Mutations in an antibody Fv modelled against UPF0102 protein A3F14_03155

The target is the bacterial UPF0102 protein A3F14_03155.

Target sequence: MRPMDSQVIGKSAEAAACHFLETKGLRLLEKNYHCFYGEIDLIMQDLDDVVFVEVRQRSSKDYGNALESITKPKIKKLVKAATHFLQKKHWLYTINSRFDIIAIQASHGKTEVNWVKNAFWVDT

Starting Fv, numbered sequentially along each chain: VH: QVQLVQSGAEVKKPGASVKVSCKASGYTFSESSDHWVRQAPGQGLEWMGYINLLYGYKKYNEKFKGKATMTSDTSASTAYMELSSLRSDDTAVYYCARLDFTGPEDTDYWGQGTTVTVSS VL: DIVMTQSPSTLSASVGDRVTITCKASQSVGGFVAWYQQKPGKAPKLLISDATHRASGVPSRFSGSGSGTEFTLTISSLQPDDFATYFCQQQFDEVLTFGQGTKLEIK

In silico complex, binder last:
């Protein structure tokens, strides 16, 4: 049996992440934004900020934290996809944005959520 | 380093099909999108579509819907494009490309091109 | 589809010349424009991404500018290796479109 790939998130993990963030006061703008650069799992609004969310699902055999598992190519894809979204909305250079990671792990019949705000910075 | 290697030239009769392959090495295939671009003899470049290899998400240029079918085999690091119901005006060089800058260099990557010739 | 119109279609120039190729989009594409060089029988090669960013290994004599609907590729001092066909491409819309190309020939 192949372990769940942390780069491929099931709909239940994505829904759990979205729900968690909504309980923290964030509002959903869009799910699964696609362009040719890549995909953004969740796009949320936190007050005046647009928050681009990468959802990670860890198996019990994963030893790294969510931040350590984000590769440079993945960051490049997220940044380009986010820029594309902001341009489409006419928000580029007019709205504050950030990148967050939600790591979800099922352990002993319960779901653990780890939220890393400002998981990486974007050079402009 | 990074290399996109396409299948060899094909000569086909009108009405036939052809499947062009594009195998990547030195590159993480699962997180990339593979683009297909054609160039008819003496003509410019035409974007045909892309397939995201991890999620299977596809986008076709409407001009090529029904003509082209893009697929992939992530375990083989290979993208495919099948052209159906070939006509003489499908004669062109077909390129695969990675345009998302996820490779080791800050640039795109292109296959060498596959010439498809459709003649009676 | 967003139409990308290049000018001129053909450009004759000498080694050492400064050349400018323009590309106009039928609607705004922000900064999502790439420039490519293509030599006969070869795949295109990326020169400029995001309107202004030189790709890895591209000589500094190549520069890009523009945003919105008008974009320019400039070669500051033409070299023998630069005689080729040049294409712009918008990468903003769901359907990516190329300009028709500009053939740069030796005068």
């Amino acid at each position: 049996m192949r372990p769940m790939d942390s780069q491929v998130i099931g709909k239940s993990a994505e829904a759990a992440a979205c729900h968690f963030l909504e309980t923290k006061g964030l509002r959903l703008l869009e799910k699964n934004y696609h362009c040719f650069y890549g995909e953004i799992d969740l796009i949320m609004q936190d007050l005046d900020d647009v928050v681009f969310v990468e959802v990670r699902q860890r198996s019990s055999k994963d030893y790294g934290n969510a931040l350590e598992s984000i590769t440079k190519p993945k960051i490049k894809k997220l940044v380009k996809a986010a820029t594309h979204f902001l341009q489409k909305k006419h928000w580029l250079y007019t709205i504050n944005s950030r990148f967050d990671i939600i790591a979800i792990q099922a352990s002993h019949g319960k779901t653990e959520v780890n939220w890393v705000k400002n998981a990486f910075w974007v050079d402009t | 380093q990074v290399q996109l290697v396409q299948s060899g030239a094909e000569v086909k009769k009108p009405g036939a099909s052809v499947k062009v392959s594009c195998k990547a090495s030195g590159y993480t295939f699962s997180e990339s999108s593979d683009h297909w671009v054609r160039q008819a003899p003496g003509q410019g470049l035409e974007w045909m579509g892309y397939i995201n290899l991890l999620y299977g998400y596809k986008k076709y240029n409407e001009k090529f819907k029904g003509k082209a079918t893009m697929t992939s085999d992530t375990s083989a690091s290979t993208a495919y494009m099948e052209l159906s119901s070939l006509r003489s005006d499908d004669t062109a060089v077909y390129y695969c490309a990675r345009l998302d800058f996820t490779g080791p260099e800050d640039t795109d990557y292109w296959g060498q091109g596959t010439t498809v010739t459709v003649s009676s | 589809d967003i139409v990308m119109t290049q000018s001129p279609s053909t450009l004759s120039a000498s080694v050492g010349d400064r050349v400018t190729i323009t590309c106009k989009a039928s609607q705004s594409v922000g900064g999502f424009v790439a420039w490519y060089q293509q030599k006969p029988g070869k795949a295109p090669k990326l020169l400029i991404s995001d309107a202004t960013h030189r790709a890895s290994g591209v000589p500094s004599r190549f520069s890009g500018s523009g945003s919105g609907t008008e974009f320019t590729l400039t070669i500051s001092s033409l070299q023998p290796d630069d005689f080729a066909t040049y294409f712009c491409q918008q990468q903003f819309d769901e359907v990516l479109t190329f300009g028709q190309g500009t053939k740069l020939e030796i005068k």

All structures and binding outcomes described here come from computation rather than experiment.

1. Heavy-chain Y57G lowers the predicted affinity of the starting design. Y57, in CDR-H2, rests against target H34, whereas glycine makes no lasting contact and the pose shifts. Heavy-chain D106 gains a salt bridge to target K76, but this apparently does not make up for the missing ring. The starting design remains the running best.

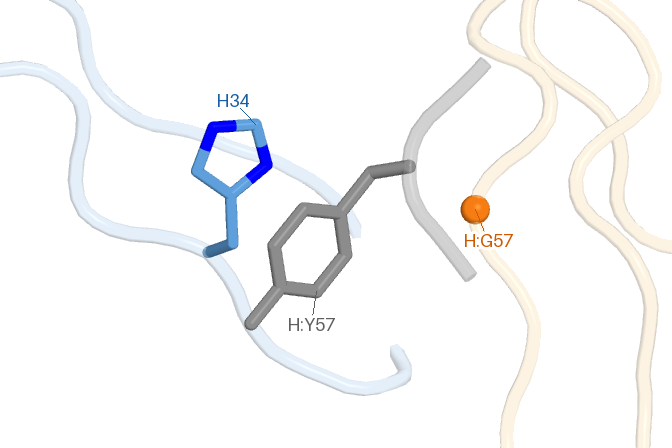
Heavy-chain Y57G beside target H34, with the old side chain in gray, the new in orange and the target in blue. Each close-up shows one of several predicted models, with close polar atoms joined by dashes; a bond that most other predictions lack is treated as absent in the text.

2. If heavy-chain L54F is tested, it is expected to come out about level with the running best. Leucine and phenylalanine both lie against target V8, suggesting that either hydrophobic group serves at this CDR-H2 position. In CDR-H3, new contacts with target F36 and K76 accompany the loss of the salt bridge from heavy-chain D100 to target K77. The mutation is not kept.

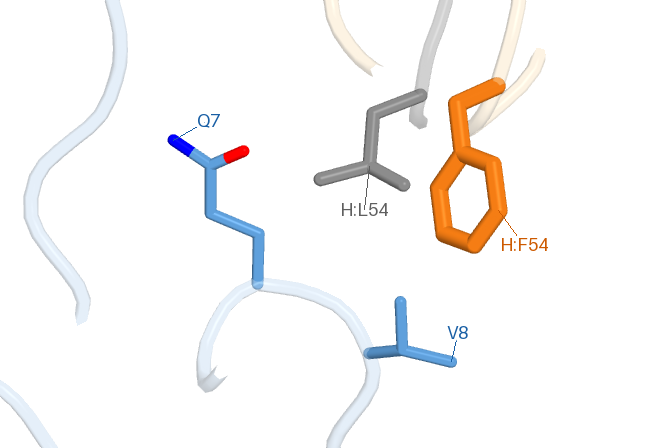
Heavy-chain L54F with target Q7 and V8.

3. Light-chain S28Q yields a binder predicted to grip the target about as firmly as the running best. The CDR-L1 serine only grazes target Q87, and the longer glutamine finds no steady partner, as might be expected at the edge of an interface. Heavy-chain Y55 picks up a contact with target V8 to no evident benefit, and serine stays.

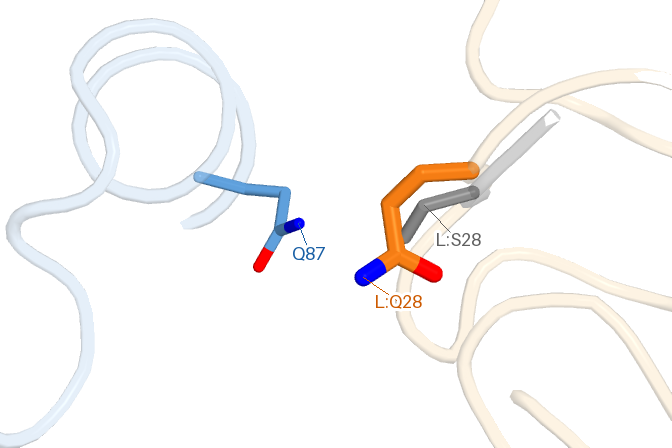
Light-chain S28Q with target Q87.

4. The heavy-chain variant S33N + E105D + T107L, modelled against the target, shows essentially no change in affinity. Position 33 in CDR-H1 merely brushes target F36 with either side chain. In CDR-H3, shortening E105 removes a marginal contact with target K76, while neither residue at 107 engages the target. The pose shifts and CDR-H3 trades some contacts, but the mutated side chains seem to contribute little. None is carried forward.

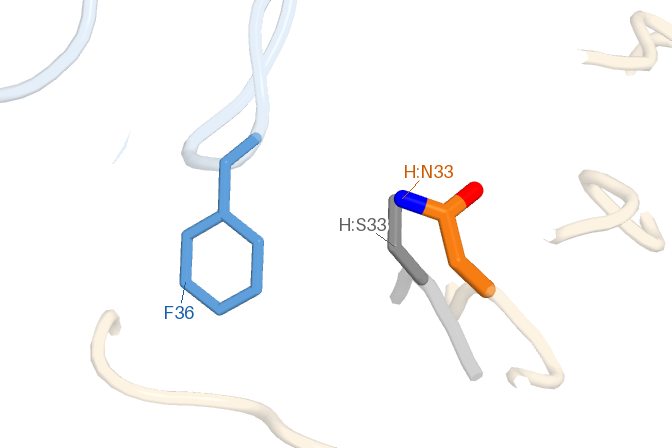
Heavy-chain S33N with target F36.

5. In comparison to the running best, the binder carrying heavy-chain D100S shows a predicted loss of affinity. The CDR-H3 aspartate sits against target Y37 and forms a salt bridge with target K77; the smaller, neutral serine does neither. Since the bridge also disappears in steps 2 and 4 without a net penalty, the lost packing may matter alongside the charge. Aspartate is retained.

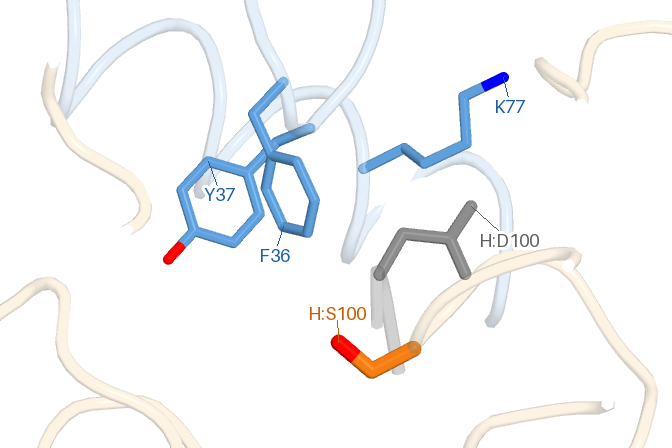
Heavy-chain D100S with target F36, Y37 and K77.

6. The effect of light-chain Q91W is to lower computed affinity. Both side chains at this CDR-L3 position contact target F36, but with tryptophan the pose shifts, separating heavy-chain H35 from F36 and breaking the bridge between heavy-chain D100 and target K77. New contacts form with target Y37, K77 and K80, yet the bulky indole plausibly crowds a site that glutamine fits. The mutation is dropped.

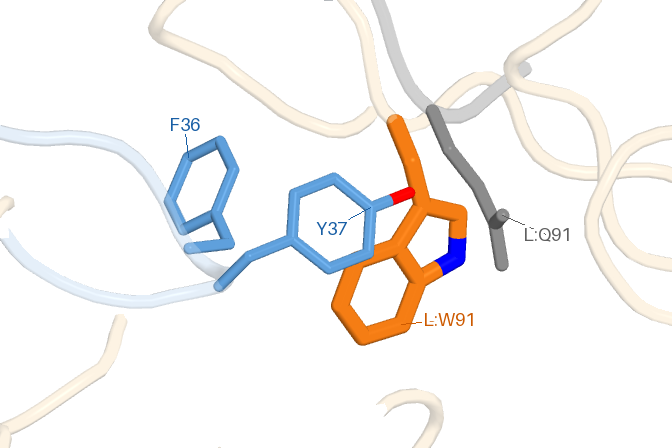
Light-chain Q91W with target F36 and Y37.

7. If light-chain G30L is tested, it is expected to fall behind the running best. Leucine turns a glancing contact between CDR-L1 and target Q87 into real packing. The binder also moves, exchanging the heavy-chain D100 salt bridge for a backbone hydrogen bond between heavy-chain G103 and target K76. Glycine's small size or backbone freedom may be worth more than the added contact, and it stays.

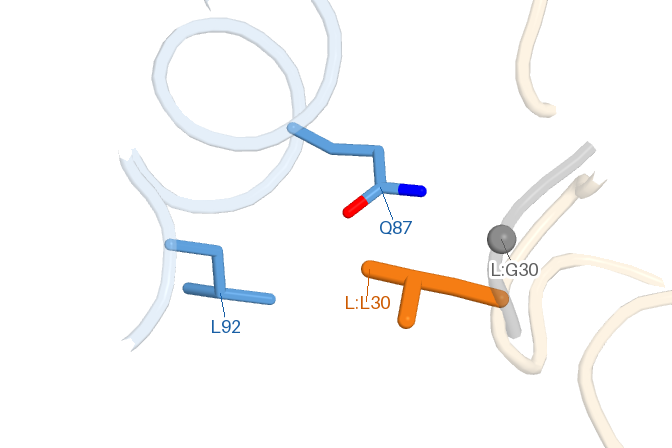
Light-chain G30L with target Q87 and L92.

8. Heavy-chain L54V + heavy-chain Y57S + light-chain F92Q yields a binder predicted to grip far less firmly than the running best. Beforehand, the two CDR-H2 residues cover target V8 and H34, while F92 in CDR-L3 lies against target Q87 and K88 and makes a backbone hydrogen bond to target H84. The variant cannot be placed reliably, so its contacts are unknown. Loss of hydrophobic surface is a likely cause, though no single mutation can be blamed. All are discarded.

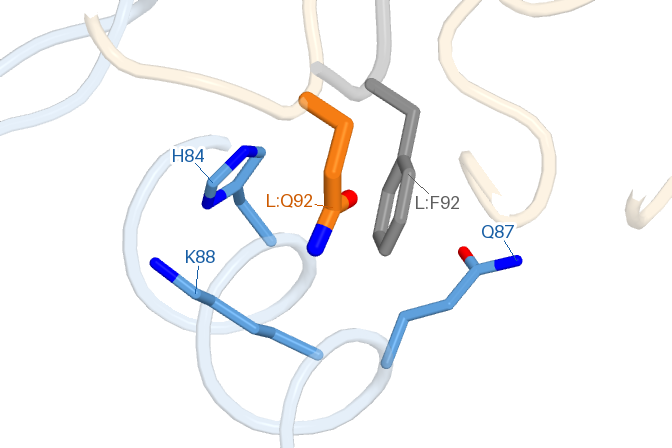
Light-chain F92Q with target H84, Q87 and K88.

9. For heavy-chain Y57D + heavy-chain T102M + light-chain F32K, the computed result is a large loss of affinity. In the running best, Y57 meets target H34, T102 in CDR-H3 meets target K77, and F32 in CDR-L1 spans target Y37, T83, H84 and Q87. No trustworthy arrangement emerges for the variant. Replacing aromatic rings with charges probably undermines the packing, but the individual effects cannot be separated, and the set is rejected.

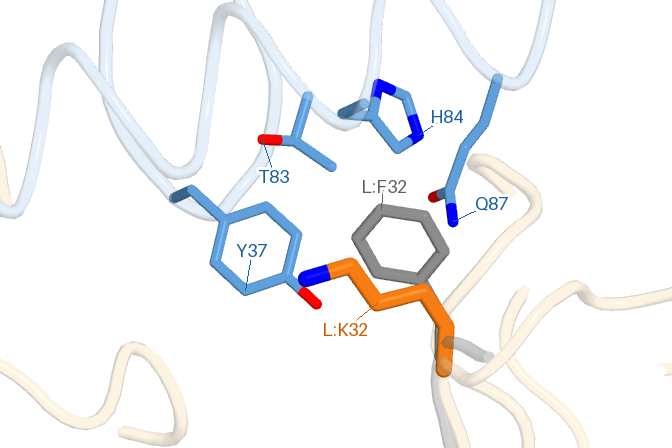
Light-chain F32K with target Y37, T83, H84 and Q87.

10. Compared with the running best, the binder carrying light-chain F92Y shows a predicted gain in affinity. Tyrosine preserves both the packing against target Q87 and K88 and the backbone hydrogen bond to target H84. The differences lie in the heavy chain: F101 reaches target F36, G103 and D106 gain a backbone hydrogen bond and a salt bridge, respectively, to target K76, and the D100 bridge and T102 packing with target K77 are lost. The local contacts do not explain why the hydroxyl helps. This variant becomes the running best.

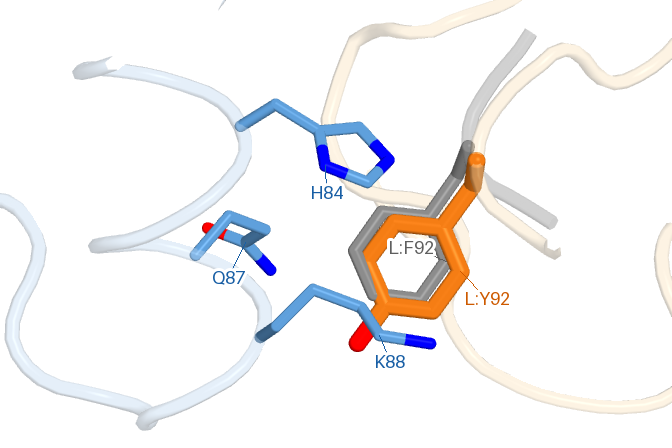
Light-chain F92Y with target H84, Q87 and K88.

11. Heavy-chain E31D raises the predicted affinity of this binder. In the running best, the CDR-H1 glutamate only skims target K77. The shorter aspartate forms a salt bridge with target K74, which appears to outweigh its proximity to the like-charged target E39. Heavy-chain F29 and T102 also gain contacts with target P73 and K77, respectively, while heavy-chain F101 leaves target Y37 and K80 and light-chain Q91 loses a hydrogen bond to Y37. The mutation is carried forward with light-chain F92Y.

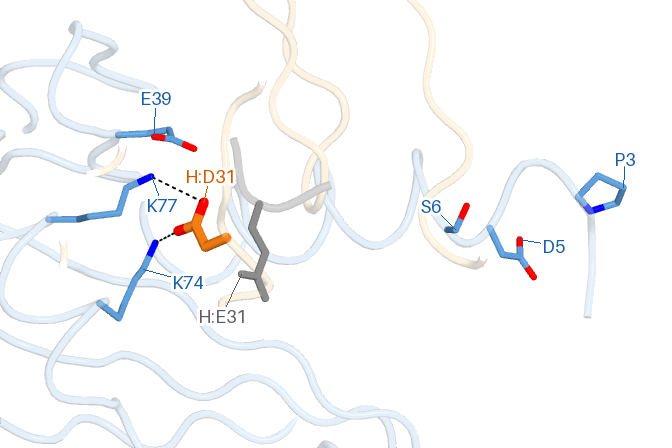
Heavy-chain E31D with target residues including E39, K74 and K77.

12. If heavy-chain Y55S + light-chain E94I + light-chain L96A is tested, it is expected to come out ahead of the running best. In CDR-H2, S55 hydrogen-bonds to target E39, plausibly suiting a carboxylate better than the former ring packing. In CDR-L3, I94 settles against target H34 and C35, where glutamate had no stable partner, and A96 still contacts target F36 despite its smaller size. Heavy-chain F101 and light-chain Q91 regain target Y37, although F101 gives up contacts with target F36 and K76. The credit belongs to the set, and all three are kept.

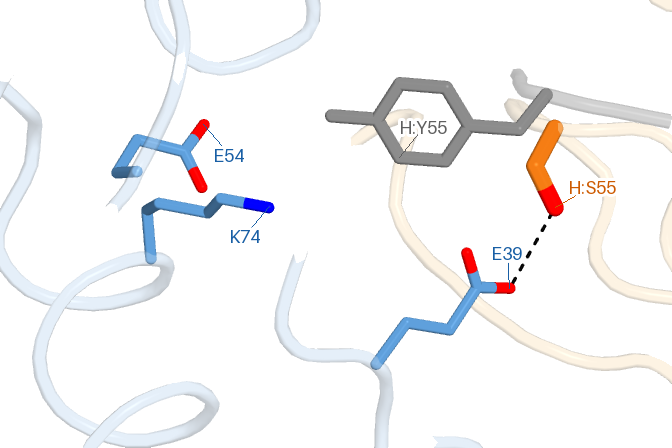
Heavy-chain Y55S with target E39, E54 and K74.

13. Heavy-chain T102V yields a binder modelled to hold the target less firmly than the running best. Threonine lies against target K76 and K77; the similarly shaped valine keeps both and adds target P73. Neighboring heavy-chain F101 gains a backbone hydrogen bond to K76 but loses its packing with target Y37. That loss, or the removal of a hydroxyl from polar surroundings, may account for the result. Threonine stays.

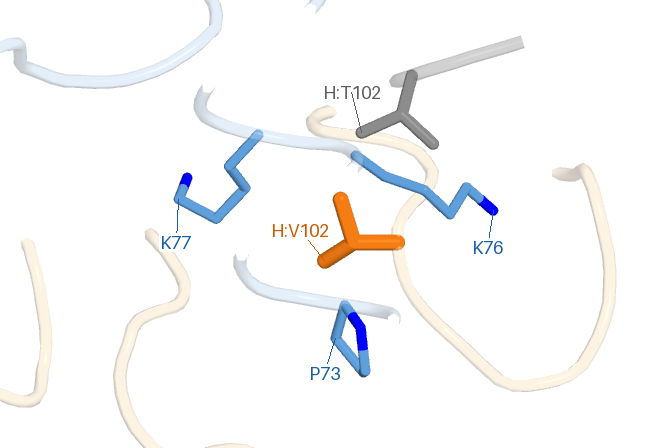
Heavy-chain T102V with target P73, K76 and K77, the old binder laid onto the new pose.

14. Heavy-chain T102E, assessed against the target, gives a predicted loss of affinity. Glutamate replaces threonine's packing against target K76 and K77 with a salt bridge to K77. Heavy-chain F29 and D31 stop packing against that lysine, although D31 gains a backbone hydrogen bond to it, and heavy-chain F101 again parts from target Y37. The complementary charge seems not to repay the disturbed fit, and the mutation is not kept.

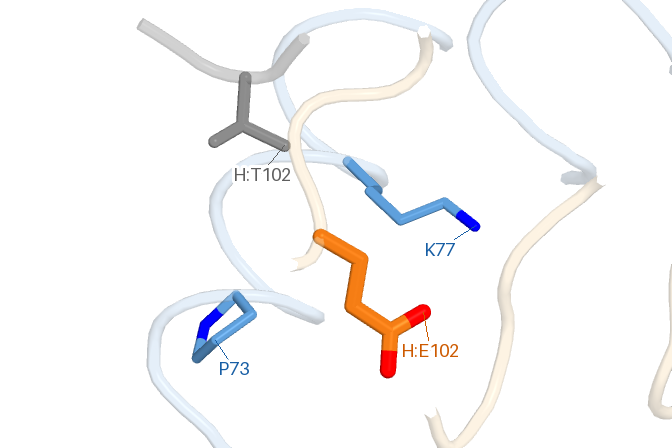
Heavy-chain T102E with target P73 and K77, the old binder laid onto the new pose.

The best design overall comes from step 12 and combines heavy-chain E31D + Y55S with light-chain F92Y + E94I + L96A. It is predicted to bind far better than the starting design, and its interface is modelled with confidence.

Final sequence: VH: QVQLVQSGAEVKKPGASVKVSCKASGYTFSDSSDHWVRQAPGQGLEWMGYINLLSGYKKYNEKFKGKATMTSDTSASTAYMELSSLRSDDTAVYYCARLDFTGPEDTDYWGQGTTVTVSS VL: DIVMTQSPSTLSASVGDRVTITCKASQSVGGFVAWYQQKPGKAPKLLISDATHRASGVPSRFSGSGSGTEFTLTISSLQPDDFATYFCQQQYDIVATFGQGTKLEIK

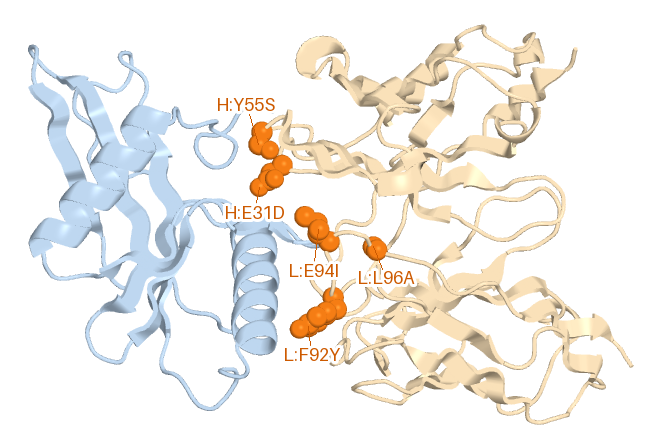
The whole final complex, with the target in pale blue, the binder in pale orange and the side chains that differ from the start as orange spheres.

The predictions favor a binder that packs closely around the target segment from H34 to Y37. Aromatic heavy-chain Y57 and hydrophobic light-chain I94 cover target H34, while heavy-chain H35 and L99 and light-chain Q91 and A96 surround target F36. The rings of heavy-chain F101 and light-chain F32 meet target Y37. Along the target helix bearing H84, Q87 and K88, the favored design keeps aromatic residues at light-chain 32 and 92, with tyrosine preferred to phenylalanine at 92.

At the target's charged residues, the predictions favor short polar partners. Aspartates at heavy-chain 31, heavy-chain 100 and light-chain 50 pair with target K74, K77 and K80, respectively. Heavy-chain N52 and S55 hydrogen-bond to target E39, and threonine suits heavy-chain 102 better than valine or glutamate. The changes to avoid are those that strip heavy-chain Y57 or D100 of their contacts, add bulk at light-chain 30 or 91, or replace several interface rings at once with polar or charged groups.